# S23 ribosomal protein: a nanobody for a helical tyrosine site

A helix tyrosine is the most distinctive feature of this site on the S23 ribosomal protein from Candidatus Peregrinibacteria. A phenylalanine, an arginine and a histidine lie close by in the sequence, giving a binder aromatic surface and charge together. The chain shown may be one domain of the protein.

Target sequence: MHQRPHERLVVWQEAYQLCLSMYRLTDSFPARERFALVNQQRRSAYSVPMNIAEGNAKSSPKERAHFFEIAHGSLEELHCQCMLARDLLYLSGKDYLKIDEHIHRVSYLLFRIRQSLQ

Starting nanobody: DVQLVESGGGLVQPGGSLRLSCAYSGSIDGIKGVDWYRQAPGKERELVAGIFFDRTADADSTNYADSVKGRFTISRDSAKNTVYLQMNSLKPEDTAVYYCNAGVYRGGRMTDYWGQGTQVTVSS

Predicted structure:
Amino acid sequence: MHQRPHERLVVWQEAYQLCLSMYRLTDSFPARERFALVNQQRRSAYSVPMNIAEGNAKSSPKERAHFFEIAHGSLEELHCQCMLARDLLYLSGKDYLKIDEHIHRVSYLLFRIRQSLQ
Amino acid sequence: DVQLVESGGGLVQPGGSLRLSCAYSGSIDGIKGVDWYRQAPGKERELVAGIFFDRTADADSTNYADSVKGRFTISRDSAKNTVYLQMNSLKPEDTAVYYCNAGVYRGGRMTDYWGQGTQVTVSS
């Protein structure tokens, strides 16, 4: 089986799993949010692994850093959206704590890959 | 500030084992994870293993470089504020200075702190 280069990155793997978790969690949000908060949260979540993969495919350190910065910004936006979902009672306290910790894990790993750029 | 002290390095024969320790102290509440890096002479520093301190799970998340999977194990003893790297089946290629690095999240930012390193030498 052929693997793309980004599939080997722990940061991409964790970001991808975070994205899947957000799709699952937002499935239970109120229908009134489908084209509002759900749409925005899924876009932010999707953007993280996509920009990591795109940055990893660039050969220029400047271009790589650019896409990793976009991924970081999407991750911070996603965190804000999760705080809102918790405060609106769309996410349980337990689910929020798990997703918050997962976001911090991706943030940590993204910091690592940005620090190791050549 | 976070301070890191590595220990447990030394000279070992191929196939042997060593356990490295990384003791962390100071403002440790913000530590999100500890990684082991190594740097061999004339080579770039490379990530060996990492452990993320997961407050919501029964076990921390770990990851390894392909070159050490199945031979090295990273673990944490939170009561001793120490991260361990158990290195089994050591090879001459594992010879390097090993450094620990703590990632700290505070005020919406990640920063890191490094130890001084400990030498591991694998030779017959």

Every structure and every outcome here was computed: designs were ranked by how a structure prediction model scored their interfaces, and nothing was measured. Nanobody residues are numbered sequentially along the chain.

The tyrosine is Tyr108. In the starting model, the nanobody's Asp35 (CDR1), Phe52 (CDR2) and Met110 (CDR3) all met it. Around them, Arg55 (CDR2) paired with target Asp100 and Glu101, Tyr105 (CDR3) lay against His104, and Asp112 (CDR3) against Phe111.

## Trial 1: D35W + D54S

This pair ranked lower than the starting design, which was kept. Asp35 in CDR1 had hydrogen-bonded to Tyr108 and paired with Arg112. Asp54 in CDR2 had paired with Arg105, though close to the like-charged Glu101. The variant's pose was too uncertain to show new contacts. Tryptophan's bulk at position 35 may have fitted poorly, but the two replacements were not separated.

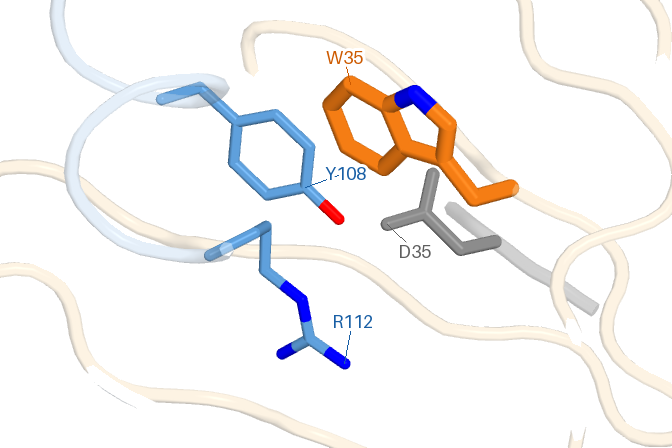
Close-up of D35W with target residues Tyr108 and Arg112; the old side chain is gray, the new one orange and the target blue. In every panel, a dashed line is a polar contact in that particular model; the text goes by what most predictions agree on, which may be fewer bonds.

## Trial 2: F53R + T111M

Together these replacements were computed to be strongly unfavorable, and neither was kept. Phe53 in CDR2 had only grazed Glu101, and Thr111 in CDR3 had only grazed Phe111. With no reliable pose for the variant, the contacts do not explain so large a drop.

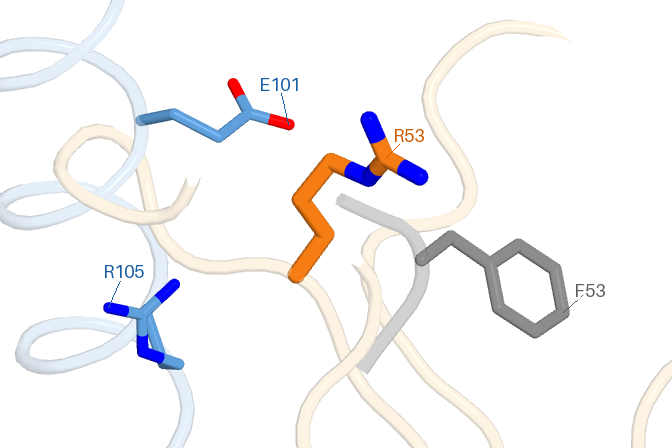
Close-up of F53R, laid onto the earlier design's pose, with target residues Glu101 and Arg105.

## Trial 3: M110W

This replacement ranked far higher and became the best design so far. Met110, in CDR3, had rested on Tyr108 and Phe111. Trp110 kept both contacts, reached His104 and Ser107 as well, and hydrogen-bonded to Ser107. A larger, aromatic side chain probably suited this largely aromatic patch better.

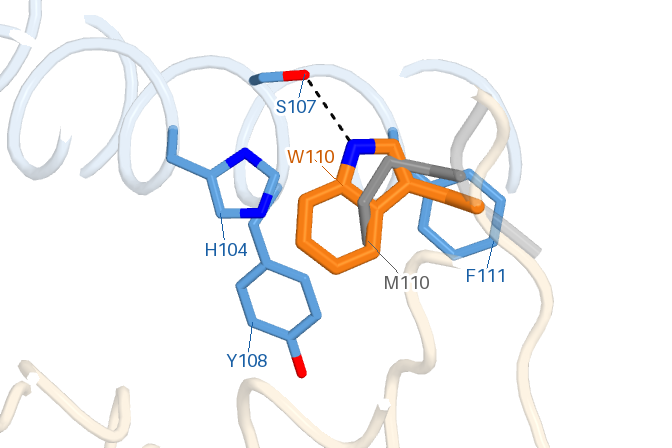
Close-up of M110W with target residues His104, Ser107, Tyr108 and Phe111.

## Trial 4: I28T + G33A

The pair was computed to be favorable, and both replacements were carried forward. Both sit in CDR1. Residue 28 had no steady target contact before or after. At position 33, glycine had just brushed Tyr108, while alanine packed against it. Asp112 also gained a hydrogen bond to Gln115, while Lys32 lost its contact with His104 and Phe52 its contact with Glu101. Alanine's small apolar side chain may have helped, but the pair was not split.

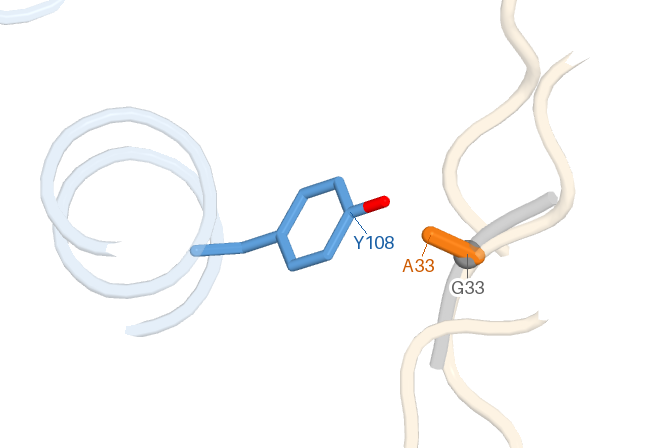
Close-up of G33A with target residue Tyr108.

## Trial 5: D54L + D112I

This pair ranked level with the best design so far, which stayed in place. In CDR2, Leu54 still packed on Glu101, now without a like charge beside it. In CDR3, Ile112 rested on Tyr108 and Phe111 but gave up Asp112's salt bridge with Arg112 and hydrogen bond to Gln115. Thr56 gained contacts with Lys98 and Glu101, while Arg55 lost its acidic partners. Gains and losses may have offset each other.

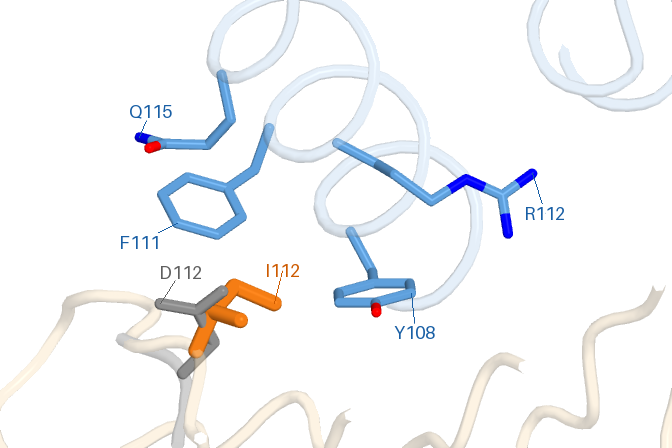
Close-up of D112I with target residues Tyr108, Phe111, Arg112 and Gln115.

## Trial 6: W110I

Isoleucine at CDR3 position 110 ranked far lower and was dropped. Trp110 had covered His104, Ser107, Tyr108 and Phe111 and hydrogen-bonded to Ser107. The model gave no trustworthy placement for the variant. Isoleucine is apolar but smaller, not aromatic, and has no side-chain group for a hydrogen bond, which probably counted against it.

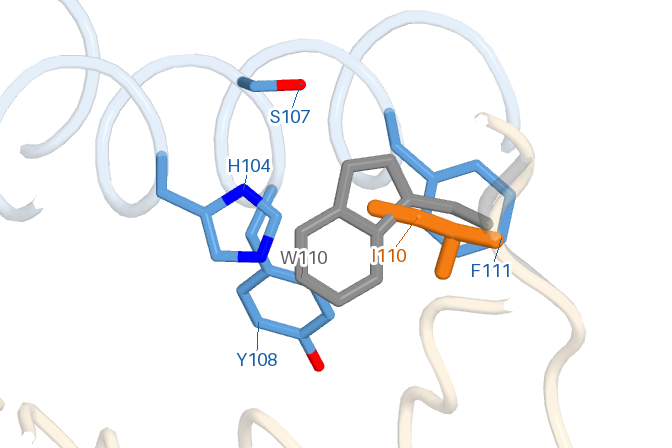
Close-up of W110I, laid onto the earlier design's pose, with target residues His104, Ser107, Tyr108 and Phe111.

## Trial 7: F52L

Leucine at position 52 was computed to be strongly unfavorable, so Phe52 stayed. From CDR2, this phenylalanine had packed on His104, Arg105 and Tyr108. The variant's pose could not be relied on, leaving its contacts unknown. Losing the aromatic ring was the likely cost, since leucine is also apolar.

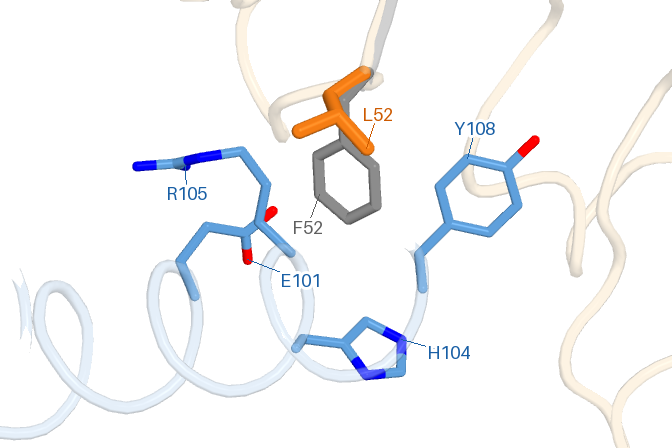
Close-up of F52L, laid onto the earlier design's pose, with target residues Glu101, His104, Arg105 and Tyr108.

## Trial 8: W110H + D112L

These two CDR3 replacements together ranked far lower, and the best design so far was unchanged. His110 kept the hydrogen bond to Ser107 and the packing on Tyr108 and Phe111, but lost His104. Leu112 touched Phe111 and Arg112 without Asp112's salt bridge or its hydrogen bond to Gln115. Histidine's smaller ring may have covered too little, though the pair cannot be untangled.

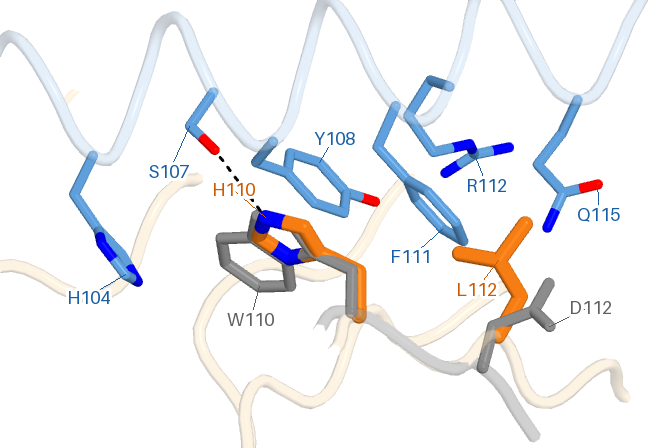
Close-up of W110H and D112L with target residues His104, Ser107, Tyr108, Phe111, Arg112 and Gln115.

## Trial 9: K32R

Arginine at CDR1 position 32 made next to no difference to the ranking, and Lys32 was retained. Lysine had only skimmed His104, whereas arginine formed a salt bridge with Glu101. Both side chains are positively charged, which may be why the exchange was neutral.

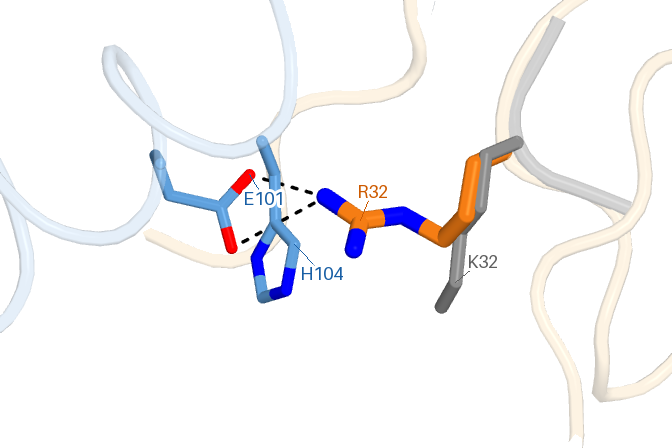
Close-up of K32R with target residues Glu101 and His104.

## Trial 10: W110M

Putting the original methionine back at position 110 ranked far lower, so Trp110 stayed. Met110 still packed on Tyr108 and Phe111 but lost His104 and the hydrogen bond to Ser107. Elsewhere, Ser61 lost its packing on Arg105 and Asp112 its hydrogen bond to Gln115, while Lys32 regained His104. Methionine is apolar, so the missing aromatic surface was probably what mattered.

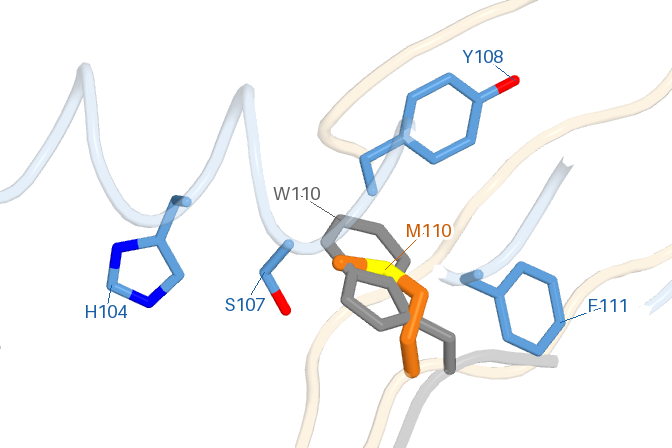
Close-up of W110M with target residues His104, Ser107, Tyr108 and Phe111.

## Trial 11: R55G

Glycine at CDR2 position 55 was computed to be unfavorable, and Arg55 was kept. The arginine had formed salt bridges with Asp100 and Glu101; glycine merely grazed Glu101. With no side chain, it could not offer a positive charge to this acidic pair, a likely reason for the drop.

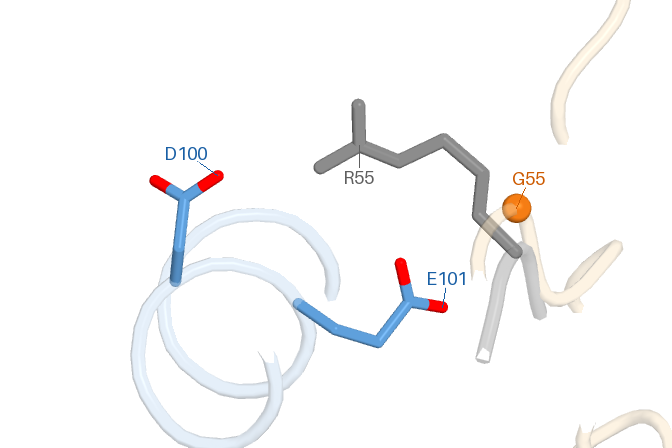
Close-up of R55G with target residues Asp100 and Glu101.

## Trial 12: Y105H

Histidine at CDR3 position 105 ranked lower, and Tyr105 remained. Both residues packed on His104, and the new one added a hydrogen bond to it. Lys32 also came to rest on His104. The contact list therefore does not account for the drop; histidine's smaller ring is one possible reason.

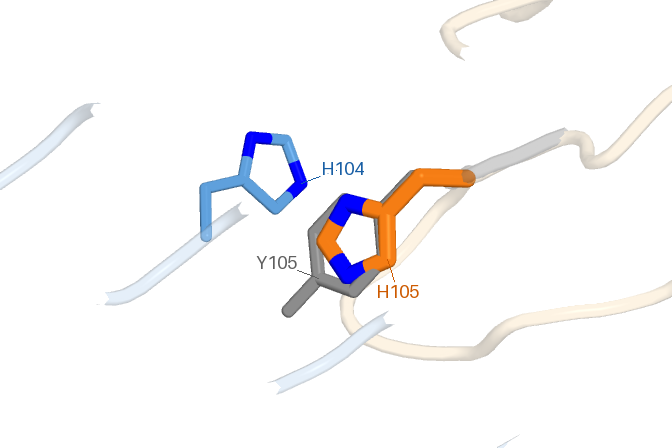
Close-up of Y105H with target residue His104.

## Trial 13: K32L

Leucine at position 32 was computed to be unfavorable and was not adopted. It packed on His104 more fully than lysine had, and Arg55 joined it there, so the listed contacts suggest no loss. The missing positive charge, in a region that includes Glu101, may have been the cost.

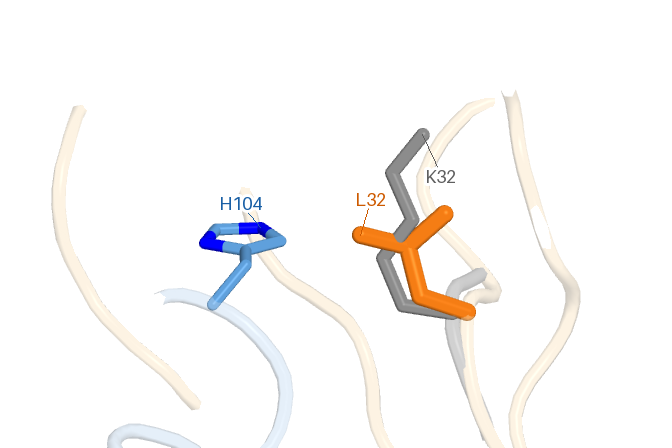
Close-up of K32L with target residue His104.

## Trial 14: F52P + D112R

This pair ranked far lower and was set aside. Phe52 had packed on His104, Arg105 and Tyr108; Asp112 had touched Phe111, paired with Arg112 and hydrogen-bonded to Gln115. No dependable pose emerged for the variant. Proline removed the aromatic ring and arginine put a like charge near Arg112. Either could have hurt, although F52L alone had already ranked far lower.

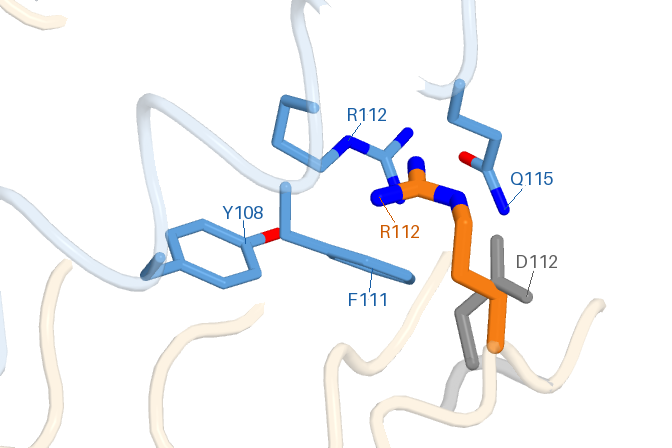
Close-up of D112R, laid onto the earlier design's pose, with target residues Tyr108, Phe111, Arg112 and Gln115.

## Trial 15: G103L

Leucine at CDR3 position 103 left the ranking essentially unchanged, and Gly103 was kept. Glycine had brushed Tyr108; leucine packed on both Tyr108 and Phe111. Lys32 gained a salt bridge with Glu101, but Arg55 lost its contacts with Asp100 and Glu101. The added apolar contact may have been balanced by that loss.

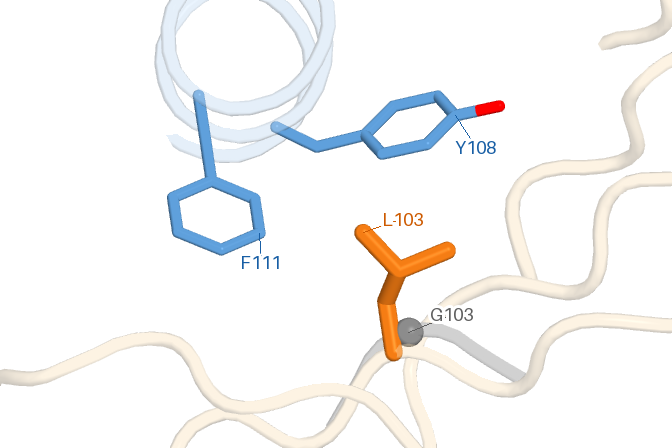
Close-up of G103L with target residues Tyr108 and Phe111.

## Trial 16: D35S

Serine at CDR1 position 35 was computed to be strongly unfavorable, so Asp35 stayed. The aspartate's hydrogen bond to Tyr108 and salt bridge with Arg112 both disappeared, and serine scarcely met Tyr108. Phe52 also lost its packing on Tyr108, despite new contacts from Leu47, Asp66 and Asn101. Serine was probably too small to replace what was lost.

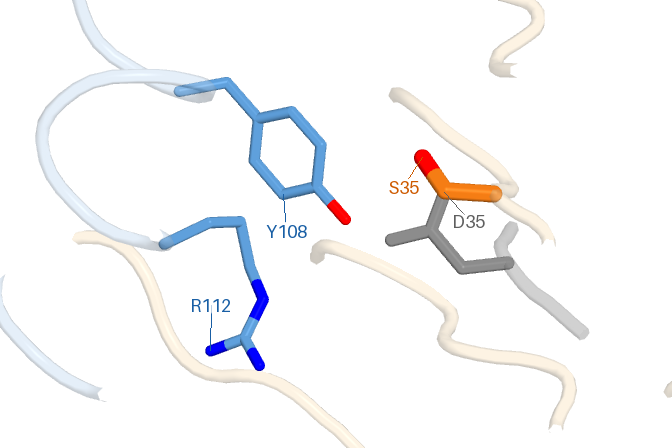
Close-up of D35S with target residues Tyr108 and Arg112.

## Trial 17: T111Y

Tyrosine at CDR3 position 111 ranked about the same, and Thr111 was retained. Both side chains made only marginal contact with Phe111, and the one listed gain was Lys32 packing on His104. The larger aromatic ring apparently found little extra surface to cover.

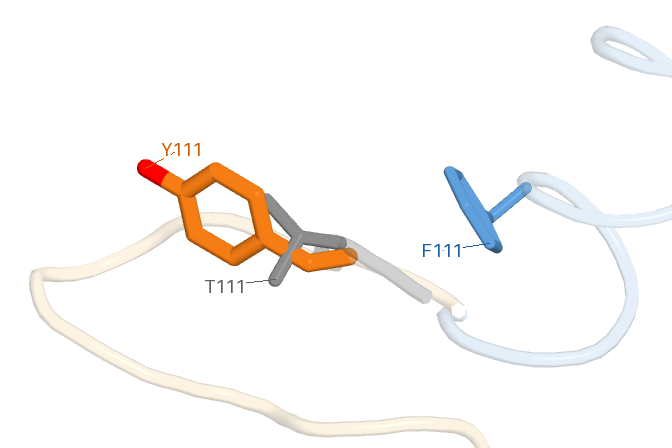
Close-up of T111Y with target residue Phe111.

## Trial 18: D35I

Isoleucine at position 35 ranked higher and was carried forward. It gave up aspartate's hydrogen bond to Tyr108 and salt bridge with Arg112, but packed on Tyr108. Phe52 gained Leu109 and lost His104, Asn63 gained a hydrogen bond to Glu14, and Arg55 lost Glu101. An apolar side chain large enough to cover the tyrosine probably outweighed the lost polar contacts.

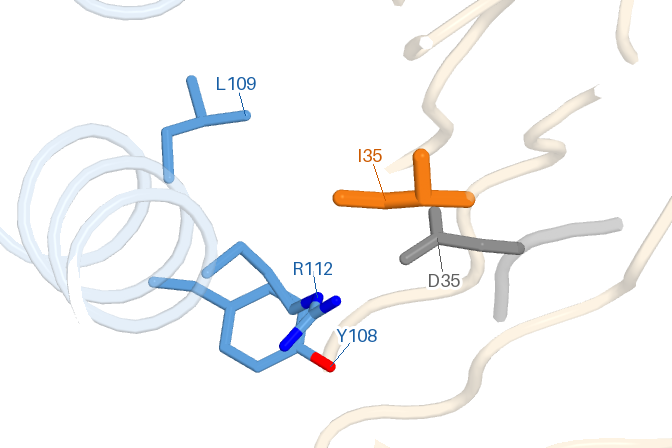
Close-up of D35I with target residues Tyr108, Leu109 and Arg112.

## The resulting design

The overall best design carried I28T, G33A, D35I and M110W, and ranked far higher than the start. Its predicted interface was confident, but whether it binds is unknown.

Final nanobody: DVQLVESGGGLVQPGGSLRLSCAYSGSTDGIKAVIWYRQAPGKERELVAGIFFDRTADADSTNYADSVKGRFTISRDSAKNTVYLQMNSLKPEDTAVYYCNAGVYRGGRWTDYWGQGTQVTVSS

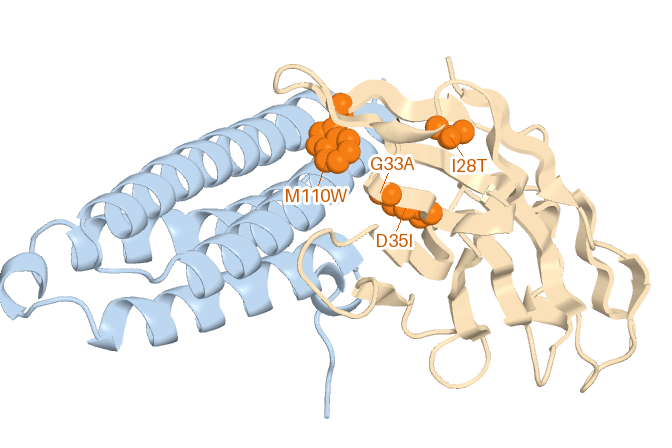
The whole final complex, with the target pale blue, the binder pale orange and the side chains that differ from the start shown as orange spheres.

## What this target wants from a binder

The predictions favor aromatic side chains at two positions. Position 110 wants tryptophan, over His104, Ser107, Tyr108 and Phe111: methionine and isoleucine each ranked far lower, as did histidine when paired with D112L. Position 52 wants phenylalanine; leucine alone failed badly in the ranking.

At position 35, facing Tyr108, they favor a mid-sized apolar residue. Isoleucine ranked above aspartate, and serine far below it. Tryptophan ranked lower too, but only alongside D54S. Alanine at position 33 is a reasonable choice, though it was tested only with I28T.

Near Glu101, positive charge is the safer choice. Lysine and arginine were equivalent at position 32, and leucine was worse. Arg55 was better than glycine, yet its contact with Glu101 was not indispensable, since the D35I design lost it and still ranked higher. Tyr105 was preferred to histidine against His104.

Asp112 pairs with Arg112 in the final model, but its value is unproven: isoleucine there, combined with D54L, was neutral. Positions 103 and 111 offered little to gain. The main things to avoid are shrinking the aromatic residues at 110 and 52, placing a very small polar residue at 35, and removing the positive charge at 32 or 55.